Interviewer: The target is MafB from Ligilactobacillus, possibly a single domain of it, and the site spans several helices with neighbouring loops and strands.

The target sequence is: MDEFQDLKYNDVERYKELKDRVVWSEAKFPSEKSLNGHFEKHAKEFVQSMTKEDYQKAAASLLSQPVDDATVGYETEEGRRVRYDKKNNIMAIGNCTTSGKIRINTMLRPEKGEEYYNENYDRDYNG

The starting minibinder is: MTLREFFAFVLRMLVIFNFGKAVSLEEYARRNGISLETLEEIAEELVRTDPIFREYYELAKRQ

Modelled complex:
Amino acid sequence: MDEFQDLKYNDVERYKELKDRVVWSEAKFPSEKSLNGHFEKHAKEFVQSMTKEDYQKAAASLLSQPVDDATVGYETEEGRRVRYDKKNNIMAIGNCTTSGKIRINTMLRPEKGEEYYNENYDRDYNG
Amino acid sequence: MTLREFFAFVLRMLVIFNFGKAVSLEEYARRNGISLETLEEIAEELVRTDPIFREYYELAKRQ
């Protein structure tokens, strides 16, 4: 408890970073139709007990992760965000609109693993 | 949500949905820049209040 209470006084940059991560942790699909479509397509790639709500929350959780050796990712100038968990082979894609709205596009386990992430990176920066 | 609720949420997703094959509170603390003491308090609260988290977390600690 105390660790977070003093953070905005003791480390403003870290506090701002964590608050920005909280924003992504609250992200949702842009519509019920989009959520349903992606859930129906990808749910079998995860635990059988995963509900549609849990699928959305898991995607938001991954999009909220910092980039490090274990979770790679990027953000484009157009607002596209990608996070890929290398150990677990889970990829989430979202975007931030020019008005600042945060949206989830999808979450999946790519059959190609990290190669699929690399293809997305190349497409976003070289295509 | 508060920062404490945020870290509880992320820990819950990690443990229940197998975002890692082994749960290491030390690794989570390091990657997220929070103290192990705080994370242990969060895990204990989740064990008390969330039967699904409890089941997965206790299994992960035995393996």

How are the variants judged?

Designer: Each trial makes a change to the parent sequence, meaning the best design so far, and is compared with it. All structures and binding effects here are computed predictions, not measurements.

Interviewer: What does F6E, in the binder's first helix, do?

Designer: It is expected to hurt badly. F6 rests against target R21, V22, S25 and S64, whereas the glutamate variant has no reliable bound pose. Burying a charge in place of the ring is probably costly, even beside an arginine.

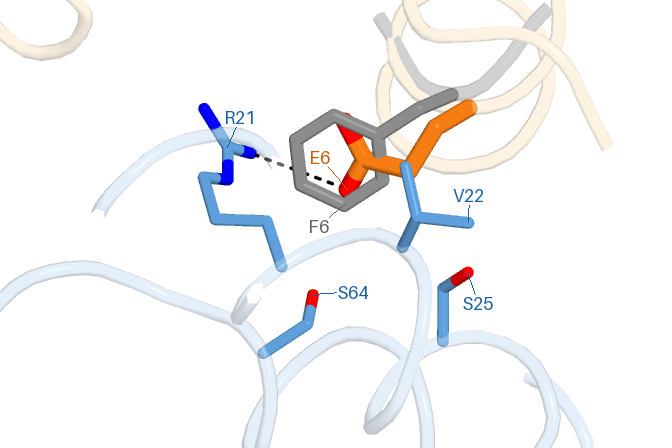
F6E is shown with the old side chain in gray, the new one in orange, and target R21, V22, S25 and S64 in blue. Here and below, any dashes link polar atoms that lie close in one sampled model; the discussion ignores those that don't recur across predictions.

Interviewer: And F9H, one turn along?

Designer: Predicted binding is about unchanged, so the parent sequence stays. F9 contacts target S25, K57 and S61. Histidine gives up S25 but adds a hydrogen bond to the K57 backbone, perhaps an even trade.

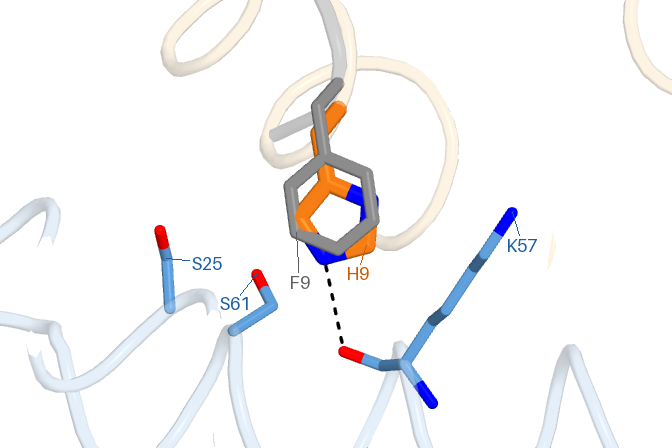
F9H appears beside target S25, K57 and S61.

Interviewer: What about M1W, at the binder's tip?

Designer: That is predicted to be harmful. The M1 backbone hydrogen-bonds to target E26, and with tryptophan the binder's placement becomes uncertain. The bulky ring may fit less easily than flexible methionine.

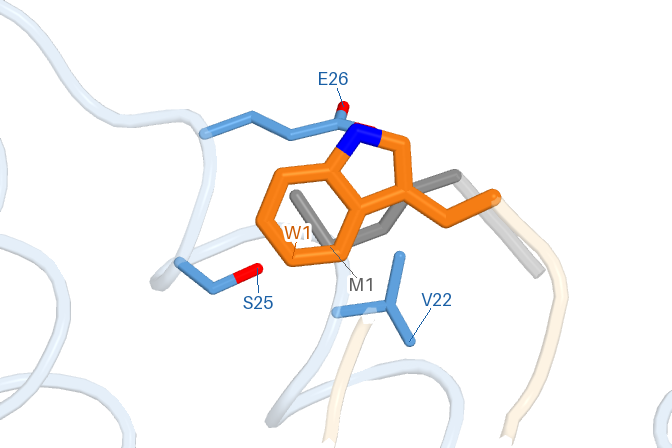
M1W is drawn with target V22, S25 and E26.

Interviewer: How does F17L, late in the first helix, fare?

Designer: Predicted binding is improved, and F17L enters the parent sequence. Phenylalanine lies against target M50, while leucine meets F46, A58 and I90. The smaller, branched side chain seems to suit that hydrophobic patch.

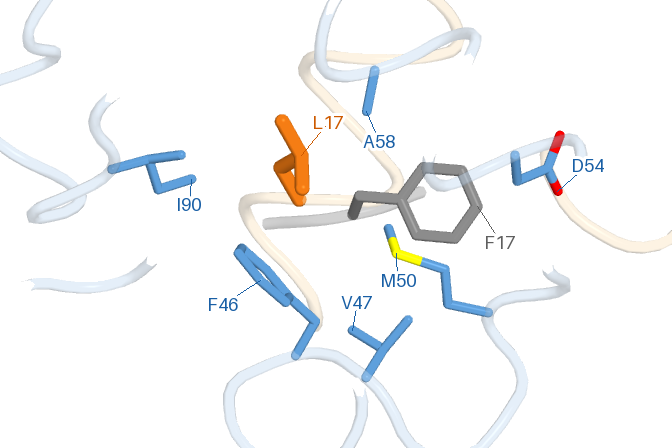
F17L sits among target F46, V47, M50, D54, A58 and I90.

Interviewer: Back at the tip, what does M1Q do?

Designer: Predicted binding is greatly reduced. In this parent sequence M1 only grazes target K19, V22, S25 and E26, yet glutamine leaves no dependable pose. Such light contacts do not explain so large a loss.

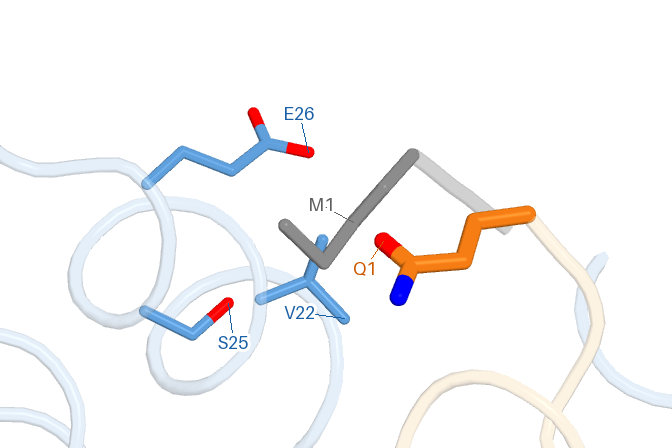
M1Q is shown near target V22, S25 and E26.

Interviewer: And I34N, in the loop after the second helix?

Designer: It is predicted to be very harmful. I34 hardly reaches target E3 and F4, so the contacts say little about why the variant's docking is uncertain. Isoleucine might support the binder's own loop in a way polar asparagine cannot.

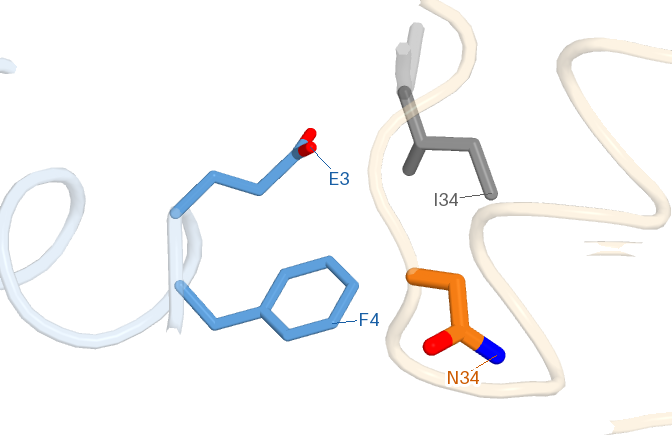
I34N is laid onto the parent's pose beside target E3 and F4.

Interviewer: What happens with R31T, in the second helix?

Designer: It is predicted to be harmless, with no clear gain, so R31 stays. Arginine forms a salt bridge with target D68 and a hydrogen bond to T71, while threonine just brushes P66 and D68. Those bonds may be dispensable, or a new contact between binder F19 and target F46 may compensate.

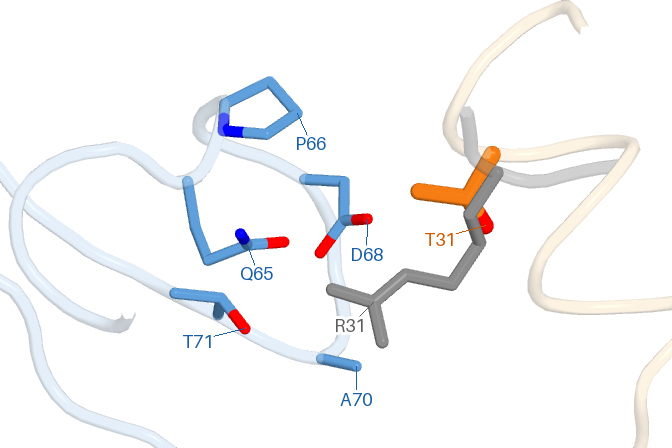
R31T appears with target Q65, P66, D68, A70 and T71.

Interviewer: What does the F6N trial show?

Designer: Predicted binding is sharply reduced. The ring's packing against target R21, V22, S25 and S64 gives way to an unsettled complex. Asparagine is neutral, so charge alone cannot account for the trouble at this position.

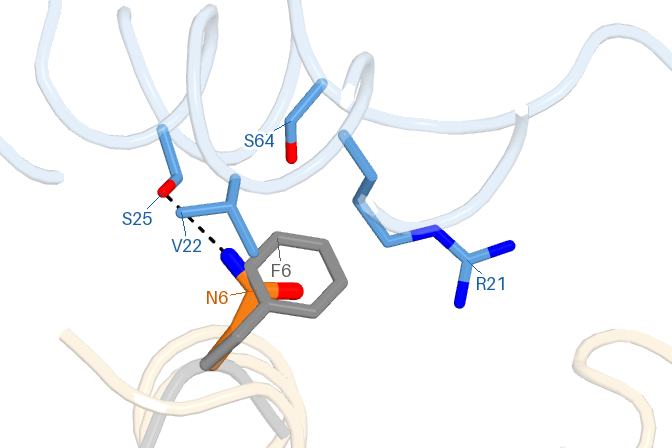
F6N is drawn against target R21, V22, S25 and S64.

Interviewer: And N18M, at the end of the first helix?

Designer: This is expected to hurt a great deal. N18 makes only glancing contact with target K87 and N88, and the methionine variant cannot be placed reliably. A longer, greasy side chain may suit this polar edge poorly, though the contacts leave that open.

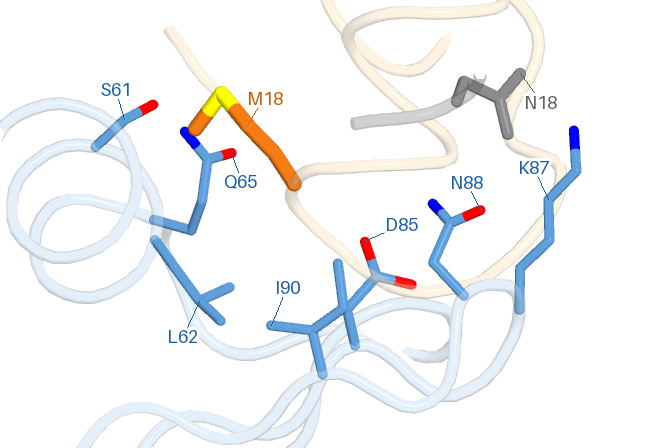
N18M is overlaid on the parent's pose near target Q65, D85, K87, N88 and I90.

Interviewer: How about F6Q?

Designer: It is predicted to be strongly harmful. Glutamine reaches farther than asparagine, but no credible pose replaces the phenylalanine's fit against target R21, V22, S25 and S64. Extra length apparently cannot stand in for a broad nonpolar face.

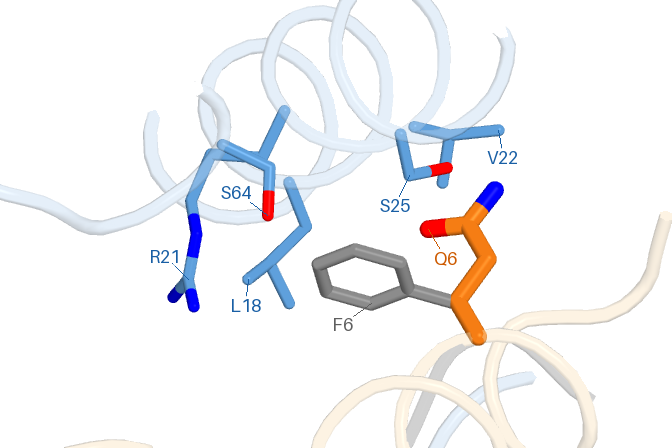
F6Q is laid onto the parent's pose with target L18, R21, V22, S25 and S64.

Interviewer: And F6R?

Designer: Predicted binding is again greatly reduced, with no trustworthy arrangement at that same target patch. Acidic, neutral polar and basic replacements all fare poorly, which suggests that the hydrophobic ring is what matters.

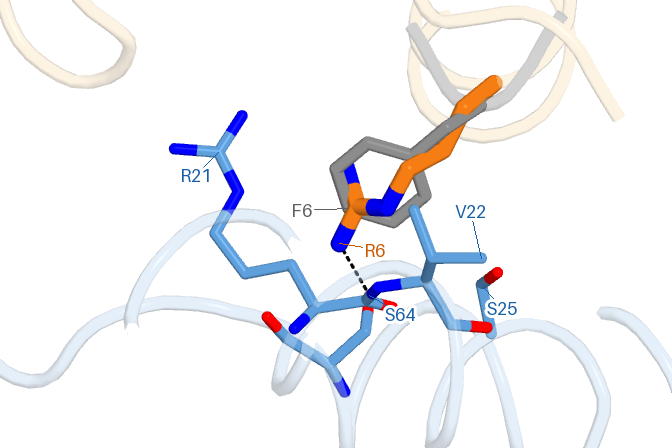
F6R is shown by target R21, V22, S25 and S64.

Interviewer: What does L17D do?

Designer: It is expected to hurt severely. Leucine nestles against target F46, A58 and I90, while aspartate leaves the pose in doubt. A carboxylate there would probably have to shed water without finding a polar partner.

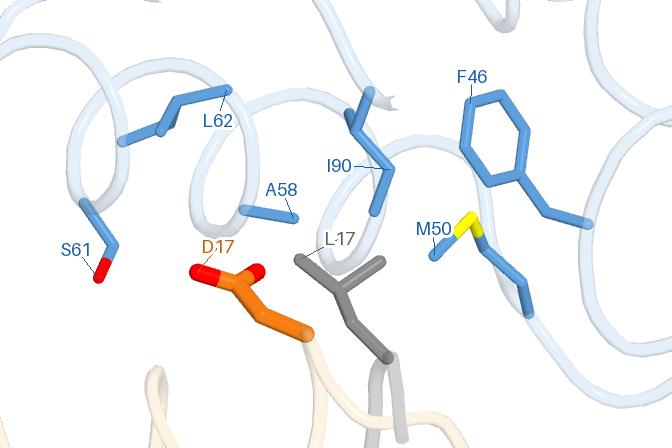
L17D sits among target F46, M50, A58, S61, L62 and I90.

Interviewer: What about F9T?

Designer: Predicted binding is greatly improved, and the change is carried forward. Where the ring covers target S25, K57 and S61, threonine merely skims S61, so its own contacts do not explain the gain. Removing bulk may let the helix seat better, which would fit the neutral result with histidine, itself a ring.

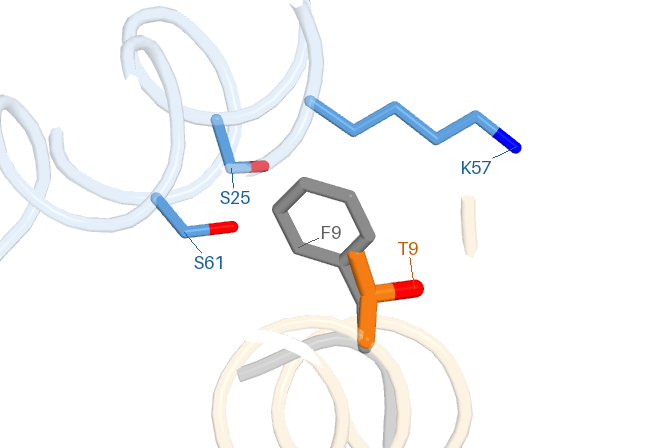
F9T appears beside target S25, K57 and S61.

Interviewer: And F19G, in the loop after the first helix?

Designer: It is expected to help, and joins the parent sequence. F19 leans on target V47, which glycine scarcely reaches. Binder L3 gains contact with target E3, while binder R4 and F7 lose target F4, and binder M1 loses its hydrogen bond to target E26. That offers no obvious explanation, though glycine may ease the turn out of the helix.

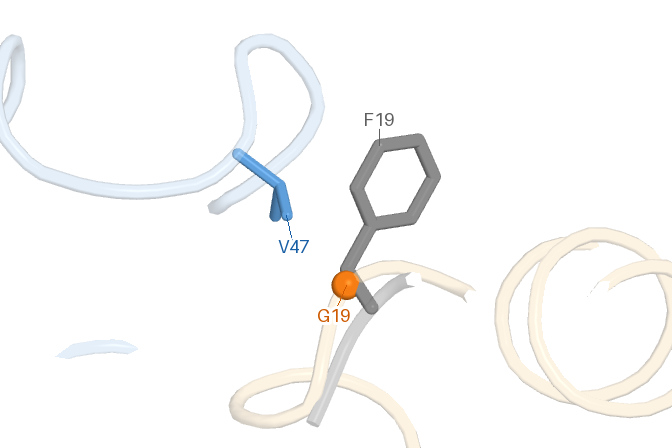
F19G is drawn next to target V47.

Interviewer: How does Y56I, in the fourth helix, fare?

Designer: Predicted binding is much reduced. Tyrosine lies against target V47 and hydrogen-bonds to S49, and the variant has no convincing pose. Isoleucine lacks both the reach and the hydroxyl, and either could matter.

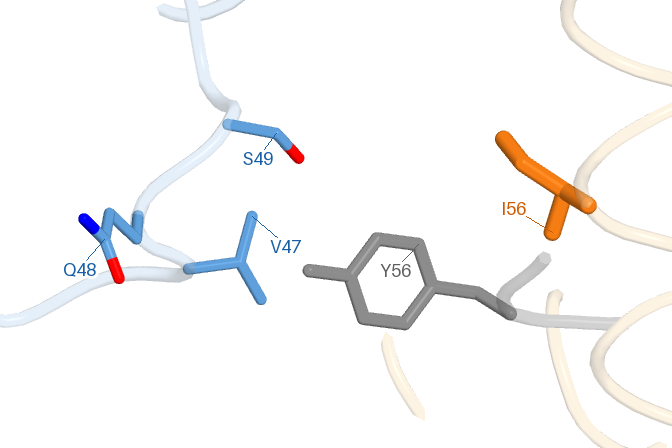
Y56I is overlaid on the parent's pose by target V47, Q48 and S49.

Interviewer: What about L3F, early in the first helix?

Designer: That is predicted to be very harmful. Leucine fits against target E3, F4 and L18, but with phenylalanine the docking is unresolved. Both are hydrophobic, so size or shape is the likelier problem.

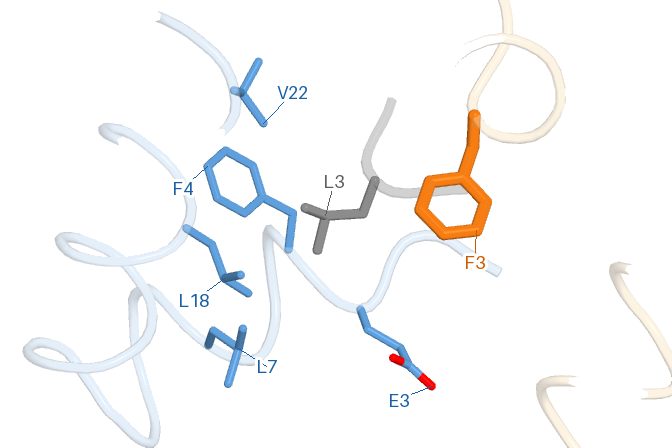
L3F is laid onto the parent's pose among target E3, F4, L7, L18 and V22.

Interviewer: And M13F, farther along that helix?

Designer: It is expected to hurt greatly. Methionine runs along target K57, A58 and S61, and the variant lacks a reliable placement. A rigid ring may be unable to follow that helical surface as a flexible chain does.

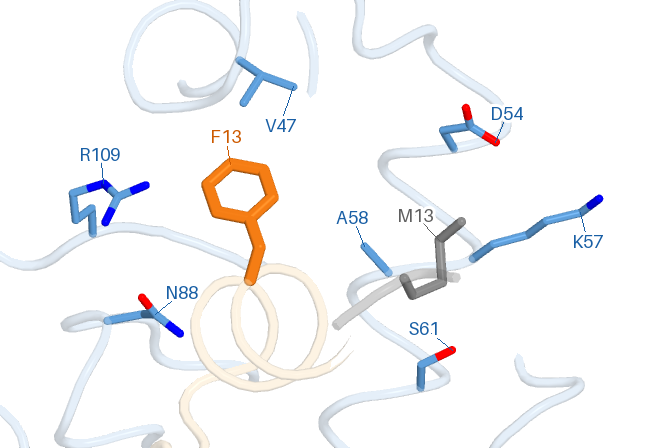
M13F is overlaid on the parent's pose near target D54, K57, A58 and S61.

Interviewer: What does its neighbour L14Y do?

Designer: Predicted binding is improved, so the parent sequence takes it on. Leucine grazes target Q65, and tyrosine only brushes target K87. The benefit may be indirect, since binder V10 now meets target S61 and binder N32 gains a hydrogen bond to target Q65.

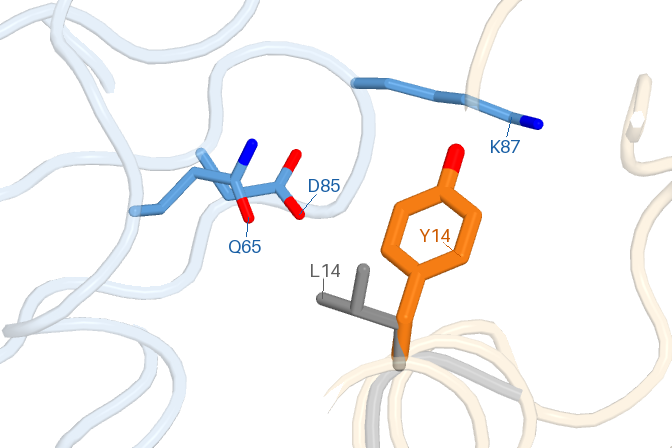
L14Y is shown with target Q65, D85 and K87.

Interviewer: And M13L?

Designer: Predicted binding is essentially unchanged, and M13 stays. Both side chains contact target D54, K57, A58 and S61, suggesting that either aliphatic shape fits. Elsewhere, binder R4 and F7 regain target F4, F7 also meets target L18, and binder L3 loses target E3.

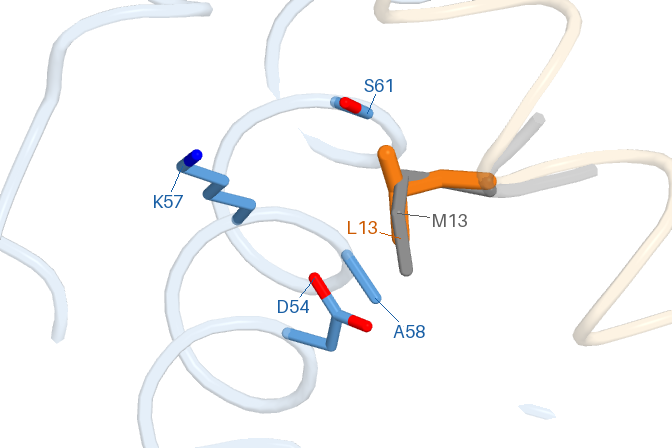
M13L appears against target D54, K57, A58 and S61.

Interviewer: Which design comes out best overall?

Designer: The one carrying F9T+L14Y+F17L+F19G. Its predicted binding is greatly improved over the start, and its interface is modelled with confidence.

Its sequence is: MTLREFFATVLRMYVILNGGKAVSLEEYARRNGISLETLEEIAEELVRTDPIFREYYELAKRQ

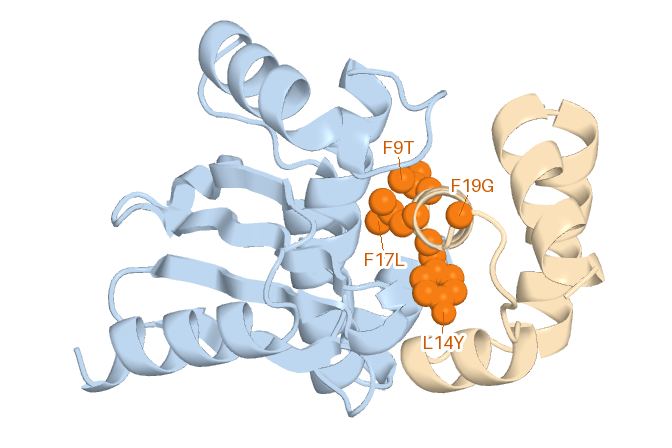
The whole final complex shows the target in pale blue and the binder in pale orange, with the side chains of F9T+L14Y+F17L+F19G as orange spheres.

Interviewer: What does this target want from a binder?

Designer: The predictions favor a first helix with a closely fitted hydrophobic face. That means leucine at 3 against target F4 and L18, phenylalanine at 6 against target R21, V22 and S25, methionine or leucine at 13 along target K57, A58 and S61, and leucine at 17 against target F46, A58 and I90. Binder M1 and Y56 add packing on either side.

Polar contacts complete the modelled interface. Binder R12 pairs with target D54, binder N18 and K21 bond to target N88, and binder N32 bonds to target R14, R21 and Q65. The salt bridge from binder R31 to target D68 appears optional.

On the binder, the predictions also favor small threonine at 9, tyrosine at 14 and glycine at 19, although these hardly touch the target. They argue against polar or charged residues at 6, aspartate at 17, phenylalanine at 3, 13 or 17, tryptophan or glutamine at 1, methionine at 18, asparagine at 34 and isoleucine at 56.